Client: How does a nanobody grip a site where exposed hydrophobic side chains lie beside charges of both signs? The target is a bacterial molybdopterin synthase sulfur carrier subunit.

Target sequence: MLRIRFFGSIREQLQTSSIDVEYAGEETVSDLMAKLIEKGERWLILEEQDVLVAVNMTLCGKDAVINSGDELAFFPPVTGG

Starting nanobody: DVQLVESGGGLVQAGGSLRLSCAASGFTFSDYDMYWGRQAPGKGREWVSGIDAGDEFRAYASSVKGRFTISRDNAKNTLYLQMNNLKPEDTALYYCAKDNYGDPKQPLYWGQGTQVTVSS

Predicted complex (target, then binder):
């Protein structure tokens, strides 16, 4: 099981603050993001913005390894000023 | 009008501590996720920490985790960053930010920043 939280504009565009997803052997954050983006529609925000990700409360790259029981959070990009 | 006013910066020796404040006005502070970012000379702006509106979740950049603590006081419309065990690498202009309701052109509103300088 993975817990995924969404922050700021990402939360508002997805119309959800968190989801629980069954861990299916995804190796990295980018693998998980690809599966979420496949849902289409609102989920496309995850590829349309350069979102930031934290794994277990630590900001990391999208190549970060994930495991069952991890908590992820997606944040709006900080590059805009 | 939305305003974010950072304060609490200054010159401090390595190993020292500072507490930054961000006074917010012009919006309902308790409804918004809030963030700290920083920009060192000659570098791009870097995400430092984030806190959700209800203070149920906090996250940190790996370079500051364990040393910095984000917090908020929704009754005082104030965001805080407690910085301990400061290092010269932490020298930067520190900004607080408010989420901008899904505006794709400007996802965050930033304050003017407060300078933190850490000497060795």

Consultant: It has to cover the greasy surface while accommodating the polar groups. At the start, binder Tyr35, Trp47 and Phe57 cover a patch including target Phe7, Met57, Phe75 and Pro76, while binder Asp33 pairs with target Arg11. Numbering is sequential along each chain, not by an antibody scheme. None of these binders has been made or assayed, so structures and binding effects alike are predictions.

Client: What comes of phenylalanine in place of Tyr35 and threonine in place of Gly102 in the binder?

Consultant: Predicted binding is unchanged, and the start remains the current lead. The CDR1 ring keeps target Phe75 and Pro76 and adds Phe7, while position 102 loses a glancing contact with target Glu12.

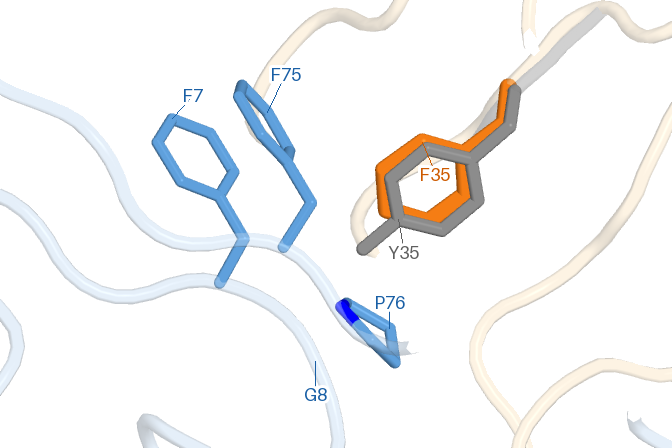
Phenylalanine in place of Tyr35 near target Phe7, Phe75 and Pro76, with the old side chain gray, the new orange and target residues blue. These views use one predicted model apiece and draw its polar contacts as dashes; the text follows the consensus of the predictions, so the two can differ.

Client: And asparagine in place of Tyr35, with phenylalanine in place of Pro107?

Consultant: Predicted binding is greatly reduced. The original residues rest against target Phe75, Pro76 and Pro77, but the variant cannot be placed reliably, and neither substitution can be blamed alone.

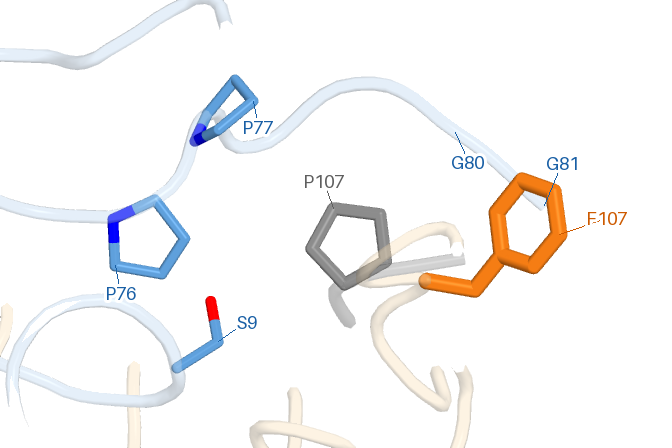
Phenylalanine in place of Pro107, with target Pro76 and Pro77.

Client: What about tyrosine in place of Asp33?

Consultant: It reduces predicted binding. In CDR1, Asp33 touches target Phe7, hydrogen-bonds to the Gly8 backbone and forms a salt bridge with Arg11. The new arrangement is uncertain, but a bulky neutral ring probably cannot replace those polar interactions.

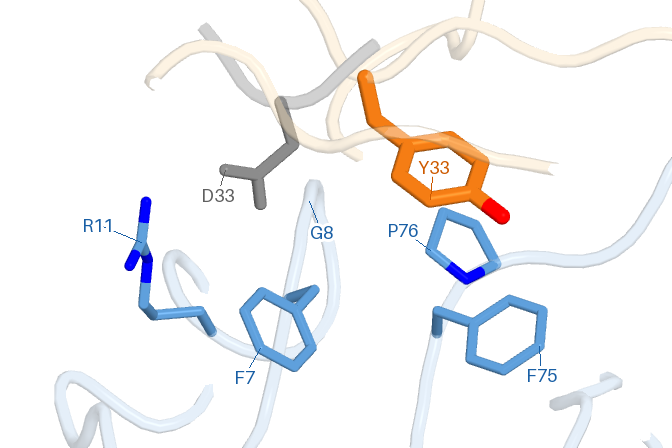
Tyrosine in place of Asp33, with target Phe7, Gly8 and Arg11.

Client: Tyrosine in place of Phe57?

Consultant: Predicted binding is improved, making this the current lead. The CDR2 ring still lies against target Arg5, Phe7, Met57, Glu71 and Ala73. It adds a hydrogen bond to the target Met57 backbone, suggesting that a hydroxyl suits this partly polar surface.

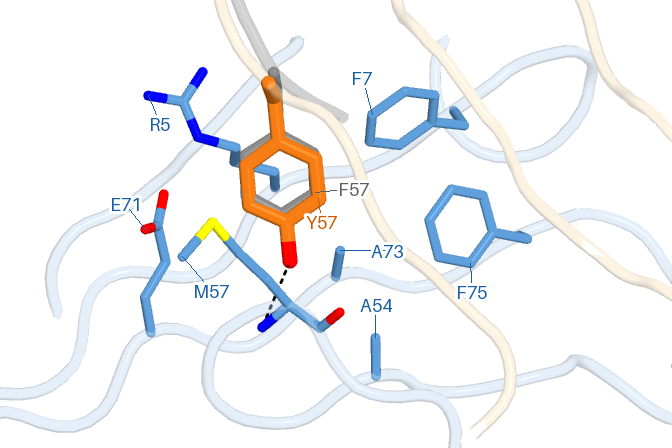
Tyrosine in place of Phe57, with target Arg5, Phe7 and Met57.

Client: How about glutamate in place of Asp52 and serine in place of Asp99?

Consultant: Predicted binding is unchanged, so neither is kept. Either acid at 52 contacts target Phe7, while Ser99 loses a hydrogen bond to the target Gly8 backbone. Binder Tyr57 also loses its hydrogen bond, so neither bond appears indispensable.

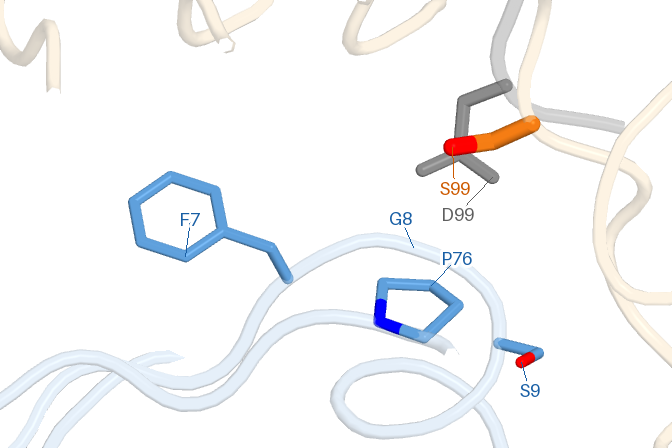
Serine in place of Asp99, with target Gly8 and Ser9.

Client: Leucine in place of Ile51, together with valine in place of Tyr57?

Consultant: The pair leaves predicted binding about the same, and the current lead stays. Position 51 only grazes target Phe7 either way. Valine retains target Arg5 and Phe7 but gives up Met57, Glu71 and Ala73; the contacts don't explain why that is tolerated.

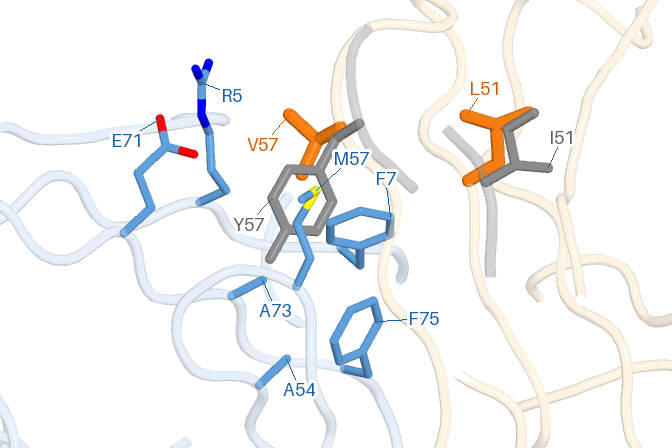
Valine in place of Tyr57 and leucine in place of Ile51, with target Arg5 and Phe7.

Client: What of arginine in place of Tyr57 and lysine in place of Pro107?

Consultant: Predicted binding falls sharply, with no dependable model of the complex. Binder Pro107 only brushes the target in the current lead, whereas Tyr57 makes broad contact. Positive charge near target Arg5 may be unfavorable, though the two effects aren't separated.

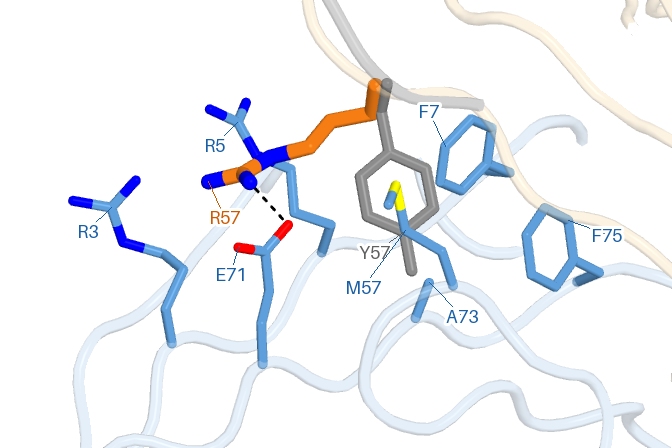
Arginine in place of Tyr57, with target Arg5, Phe7 and Glu71.

Client: Asparagine in place of Gln106?

Consultant: Predicted binding is unchanged, and the substitution is set aside. This CDR3 position goes from no consistent contact to merely skimming target Gly81.

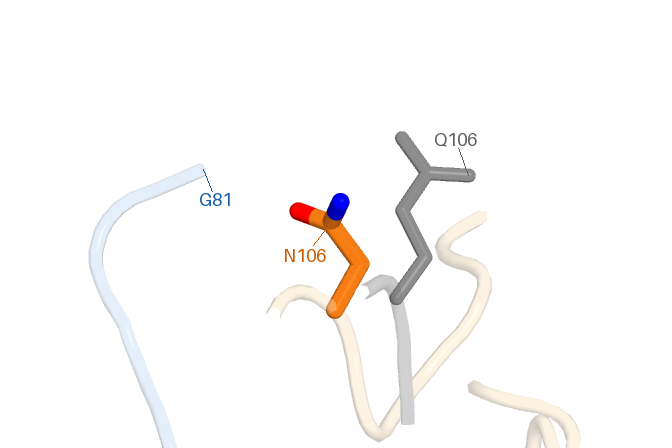
Asparagine in place of Gln106, with target Gly81.

Client: And serine in place of Tyr57?

Consultant: Predicted binding is reduced. Serine scarcely reaches target Arg5, Phe7 and Glu71 and lacks the hydrogen bond. New contacts elsewhere, with target Gly8 and Ser9, apparently don't make up for the lost packing.

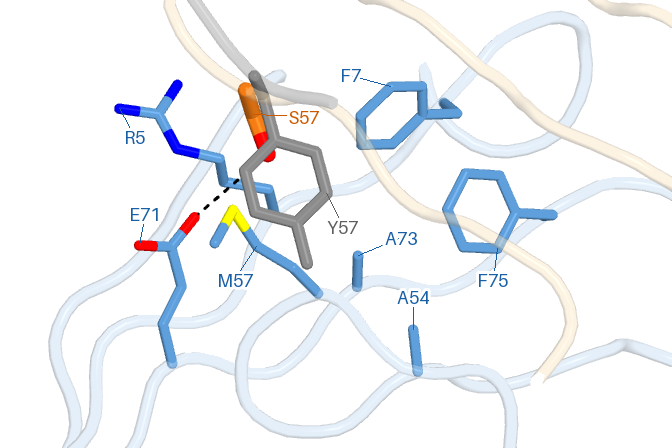
Serine in place of Tyr57, with target Arg5, Phe7 and Glu71.

Client: What happens with proline in place of Tyr35 and asparagine in place of Tyr57?

Consultant: A large reduction in predicted binding follows. The rings covering target Phe75 and Phe7 both go, and proline may distort the binder's backbone, but no trustworthy structure is available to confirm either explanation.

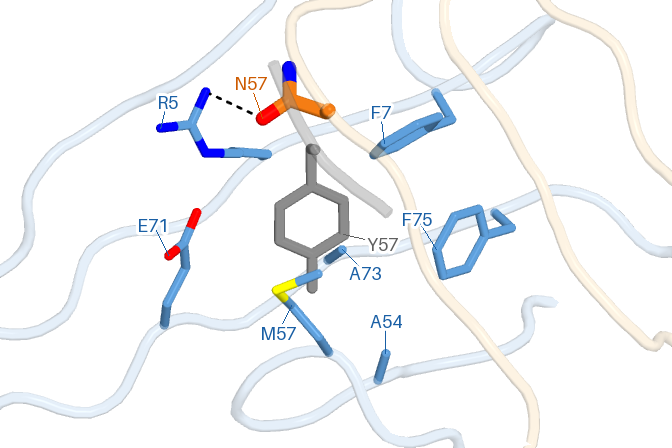
Asparagine in place of Tyr57, with target Phe7, Met57 and Phe75.

Client: Aspartate in place of Tyr101, with tyrosine in place of Pro104?

Consultant: Predicted binding improves, and both join Tyr57 in the current lead. Where Pro104 has no lasting contact, Tyr104 reaches target Gln13 and Ile45, and its backbone hydrogen-bonds to target Gln49. Asp101 trades packing against target Gly8 and Glu12 for a like charge near Glu12. The new CDR3 contacts plausibly outweigh that repulsion, but neither substitution is seen alone.

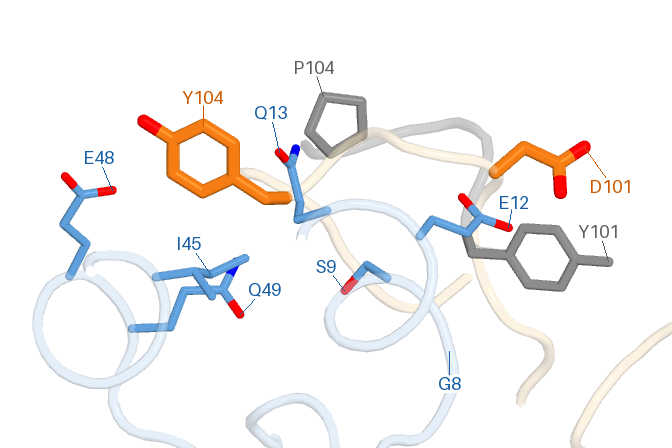
Aspartate in place of Tyr101 and tyrosine in place of Pro104, with target Glu12, Gln13, Ile45 and Gln49.

Client: Glutamine in place of Tyr57?

Consultant: Predicted binding is much reduced. Glutamine keeps only target Arg5 and Phe7, and binder Pro107 loses target Pro76 and Pro77. Valine keeps the same two partners without a penalty in its own design, so glutamine's polarity or flexibility may matter, though the backgrounds differ.

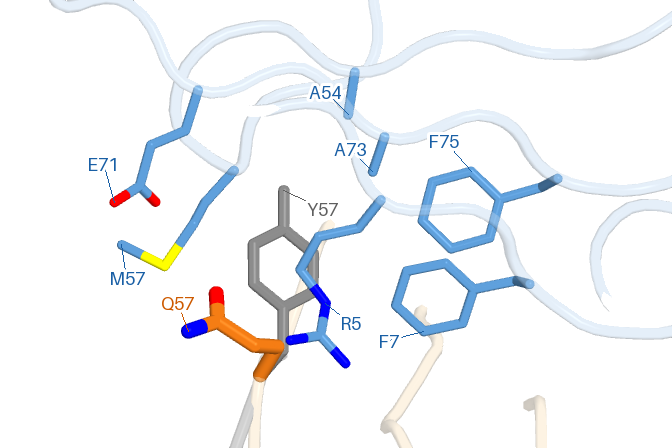
Glutamine in place of Tyr57, with target Arg5, Phe7 and Met57.

Client: How about isoleucine in place of Asp33 and valine in place of Tyr57?

Consultant: Together they greatly reduce predicted binding, leaving the binder's placement unresolved. Losing the salt bridge to target Arg11 is a reasonable suspect, but valine, here without binder Leu51, may contribute.

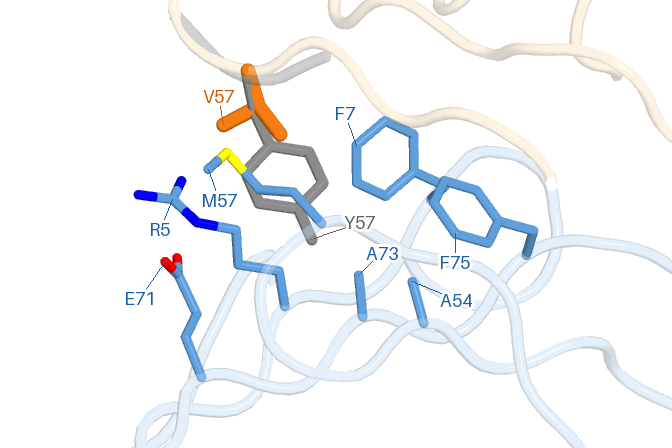
Valine in place of Tyr57, laid onto the earlier design's pose, with target Arg5 and Phe7.

Client: And phenylalanine in place of Tyr35, by itself?

Consultant: Predicted binding is reduced, although the ring adds target Phe7 and Pro76 to its Phe75 contact. The contacts don't account for this. The earlier neutral result involves a different background and a second substitution.

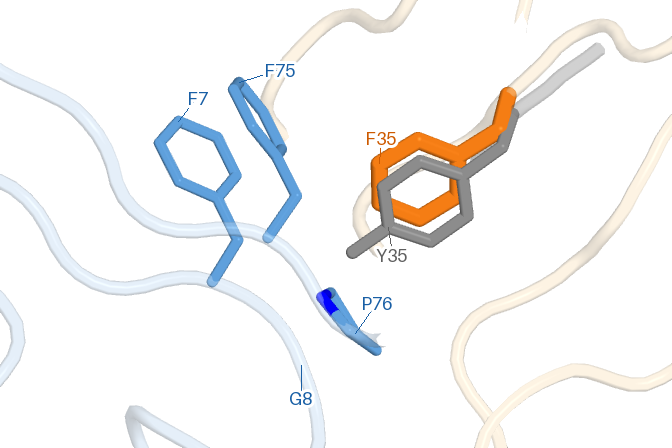
Phenylalanine in place of Tyr35, with target Phe7, Phe75 and Pro76.

Client: Phenylalanine in place of Tyr57, plus valine in place of Leu108?

Consultant: Predicted binding drops steeply. The ring keeps its neighbors, while position 108 shifts from target Pro76 to Val78. Phenylalanine already trails tyrosine at 57, and the shorter side chain at 108 may add to the cost.

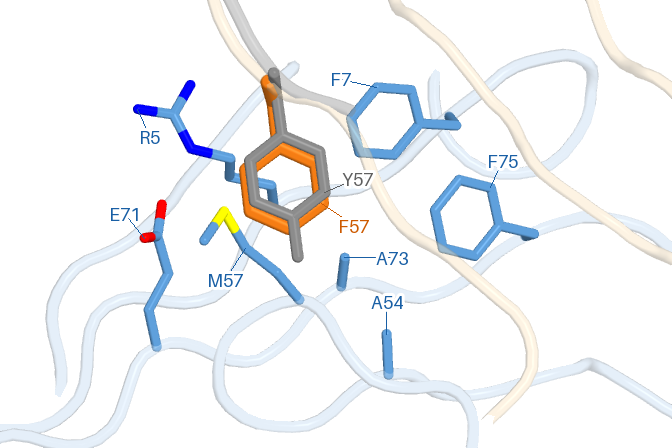
Phenylalanine in place of Tyr57, with target Phe7, Met57 and Glu71.

Client: What about leucine in place of Ala53 and asparagine in place of Gln106?

Consultant: Predicted binding is improved, and both enter the current lead. Neither original residue has a stable contact; Leu53 now grazes target Arg11, and Asn106 target Thr79. Asn106 alone is neutral earlier, which hints at leucine or the combination, but such light contacts explain little.

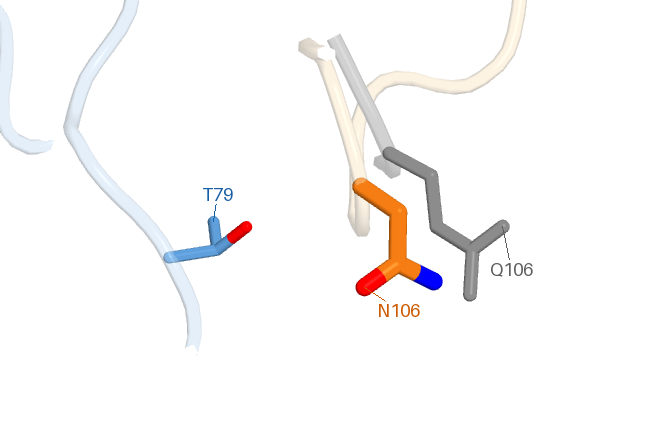
Asparagine in place of Gln106, with target Thr79.

Client: Leucine in place of Asp101, with glutamate in place of Lys105?

Consultant: Predicted binding is unchanged, so neither is carried forward. Leu101 removes the like-charge pairing and rests against target Gly8 and Glu12, while position 105 brushes target Thr79 either way. The repulsion may be mild, or the substitutions may offset each other.

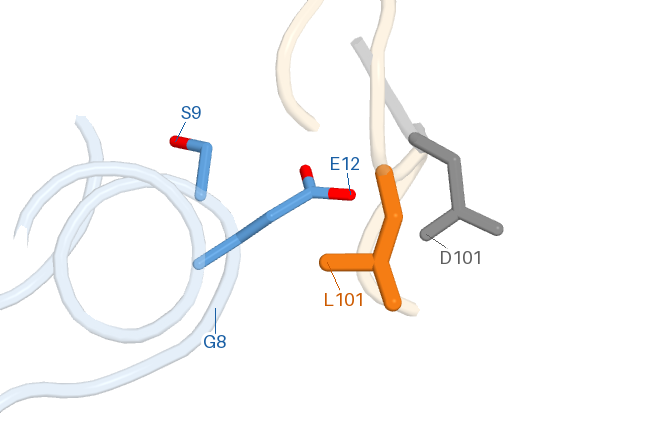
Leucine in place of Asp101, with target Gly8 and Glu12.

Client: Which design comes out best overall?

Consultant: The one carrying Leu53, Tyr57, Asp101, Tyr104 and Asn106. Its predicted binding is greatly improved over the start, with moderate confidence in the modelled interface.

Its sequence: DVQLVESGGGLVQAGGSLRLSCAASGFTFSDYDMYWGRQAPGKGREWVSGIDLGDEYRAYASSVKGRFTISRDNAKNTLYLQMNNLKPEDTALYYCAKDNDGDYKNPLYWGQGTQVTVSS

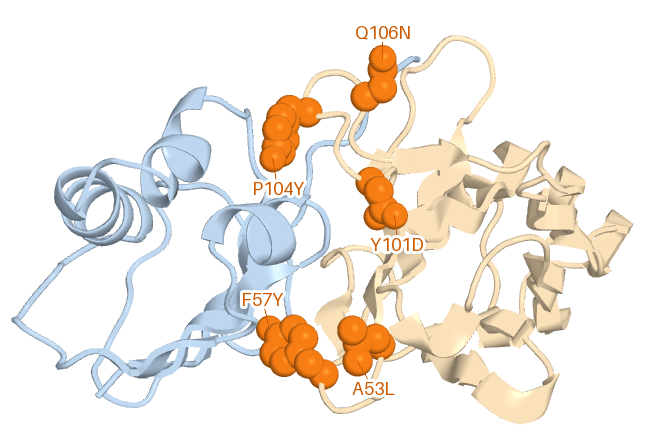
The final complex, with the target pale blue, the binder pale orange and side chains that differ from the start as orange spheres.

Client: So what does this target want from a binder?

Consultant: The predictions favor aspartate at binder 33, facing target Arg11 and the Gly8 backbone, and tyrosines at 35 and 57 over the target's Phe7 patch. They also favor two binder pairs, Asp101 with Tyr104 and Leu53 with Asn106, and retaining Pro107 and Leu108 beside target Pro76, though that evidence comes from double substitutions.

The framework contributes too, although it is never varied. Binder Trp47 and Trp110 cover hydrophobic surface around target Val78, while binder Tyr60 and Lys65 hydrogen-bond along the target loop from Asn56 to Leu59.

The predictions argue against replacing the acid at 33, removing the hydroxyl or ring at 35, or putting polar, nonaromatic side chains at 57, where valine is tolerated only in the design with Leu51. Extra contacts alone do not ensure improved predicted binding.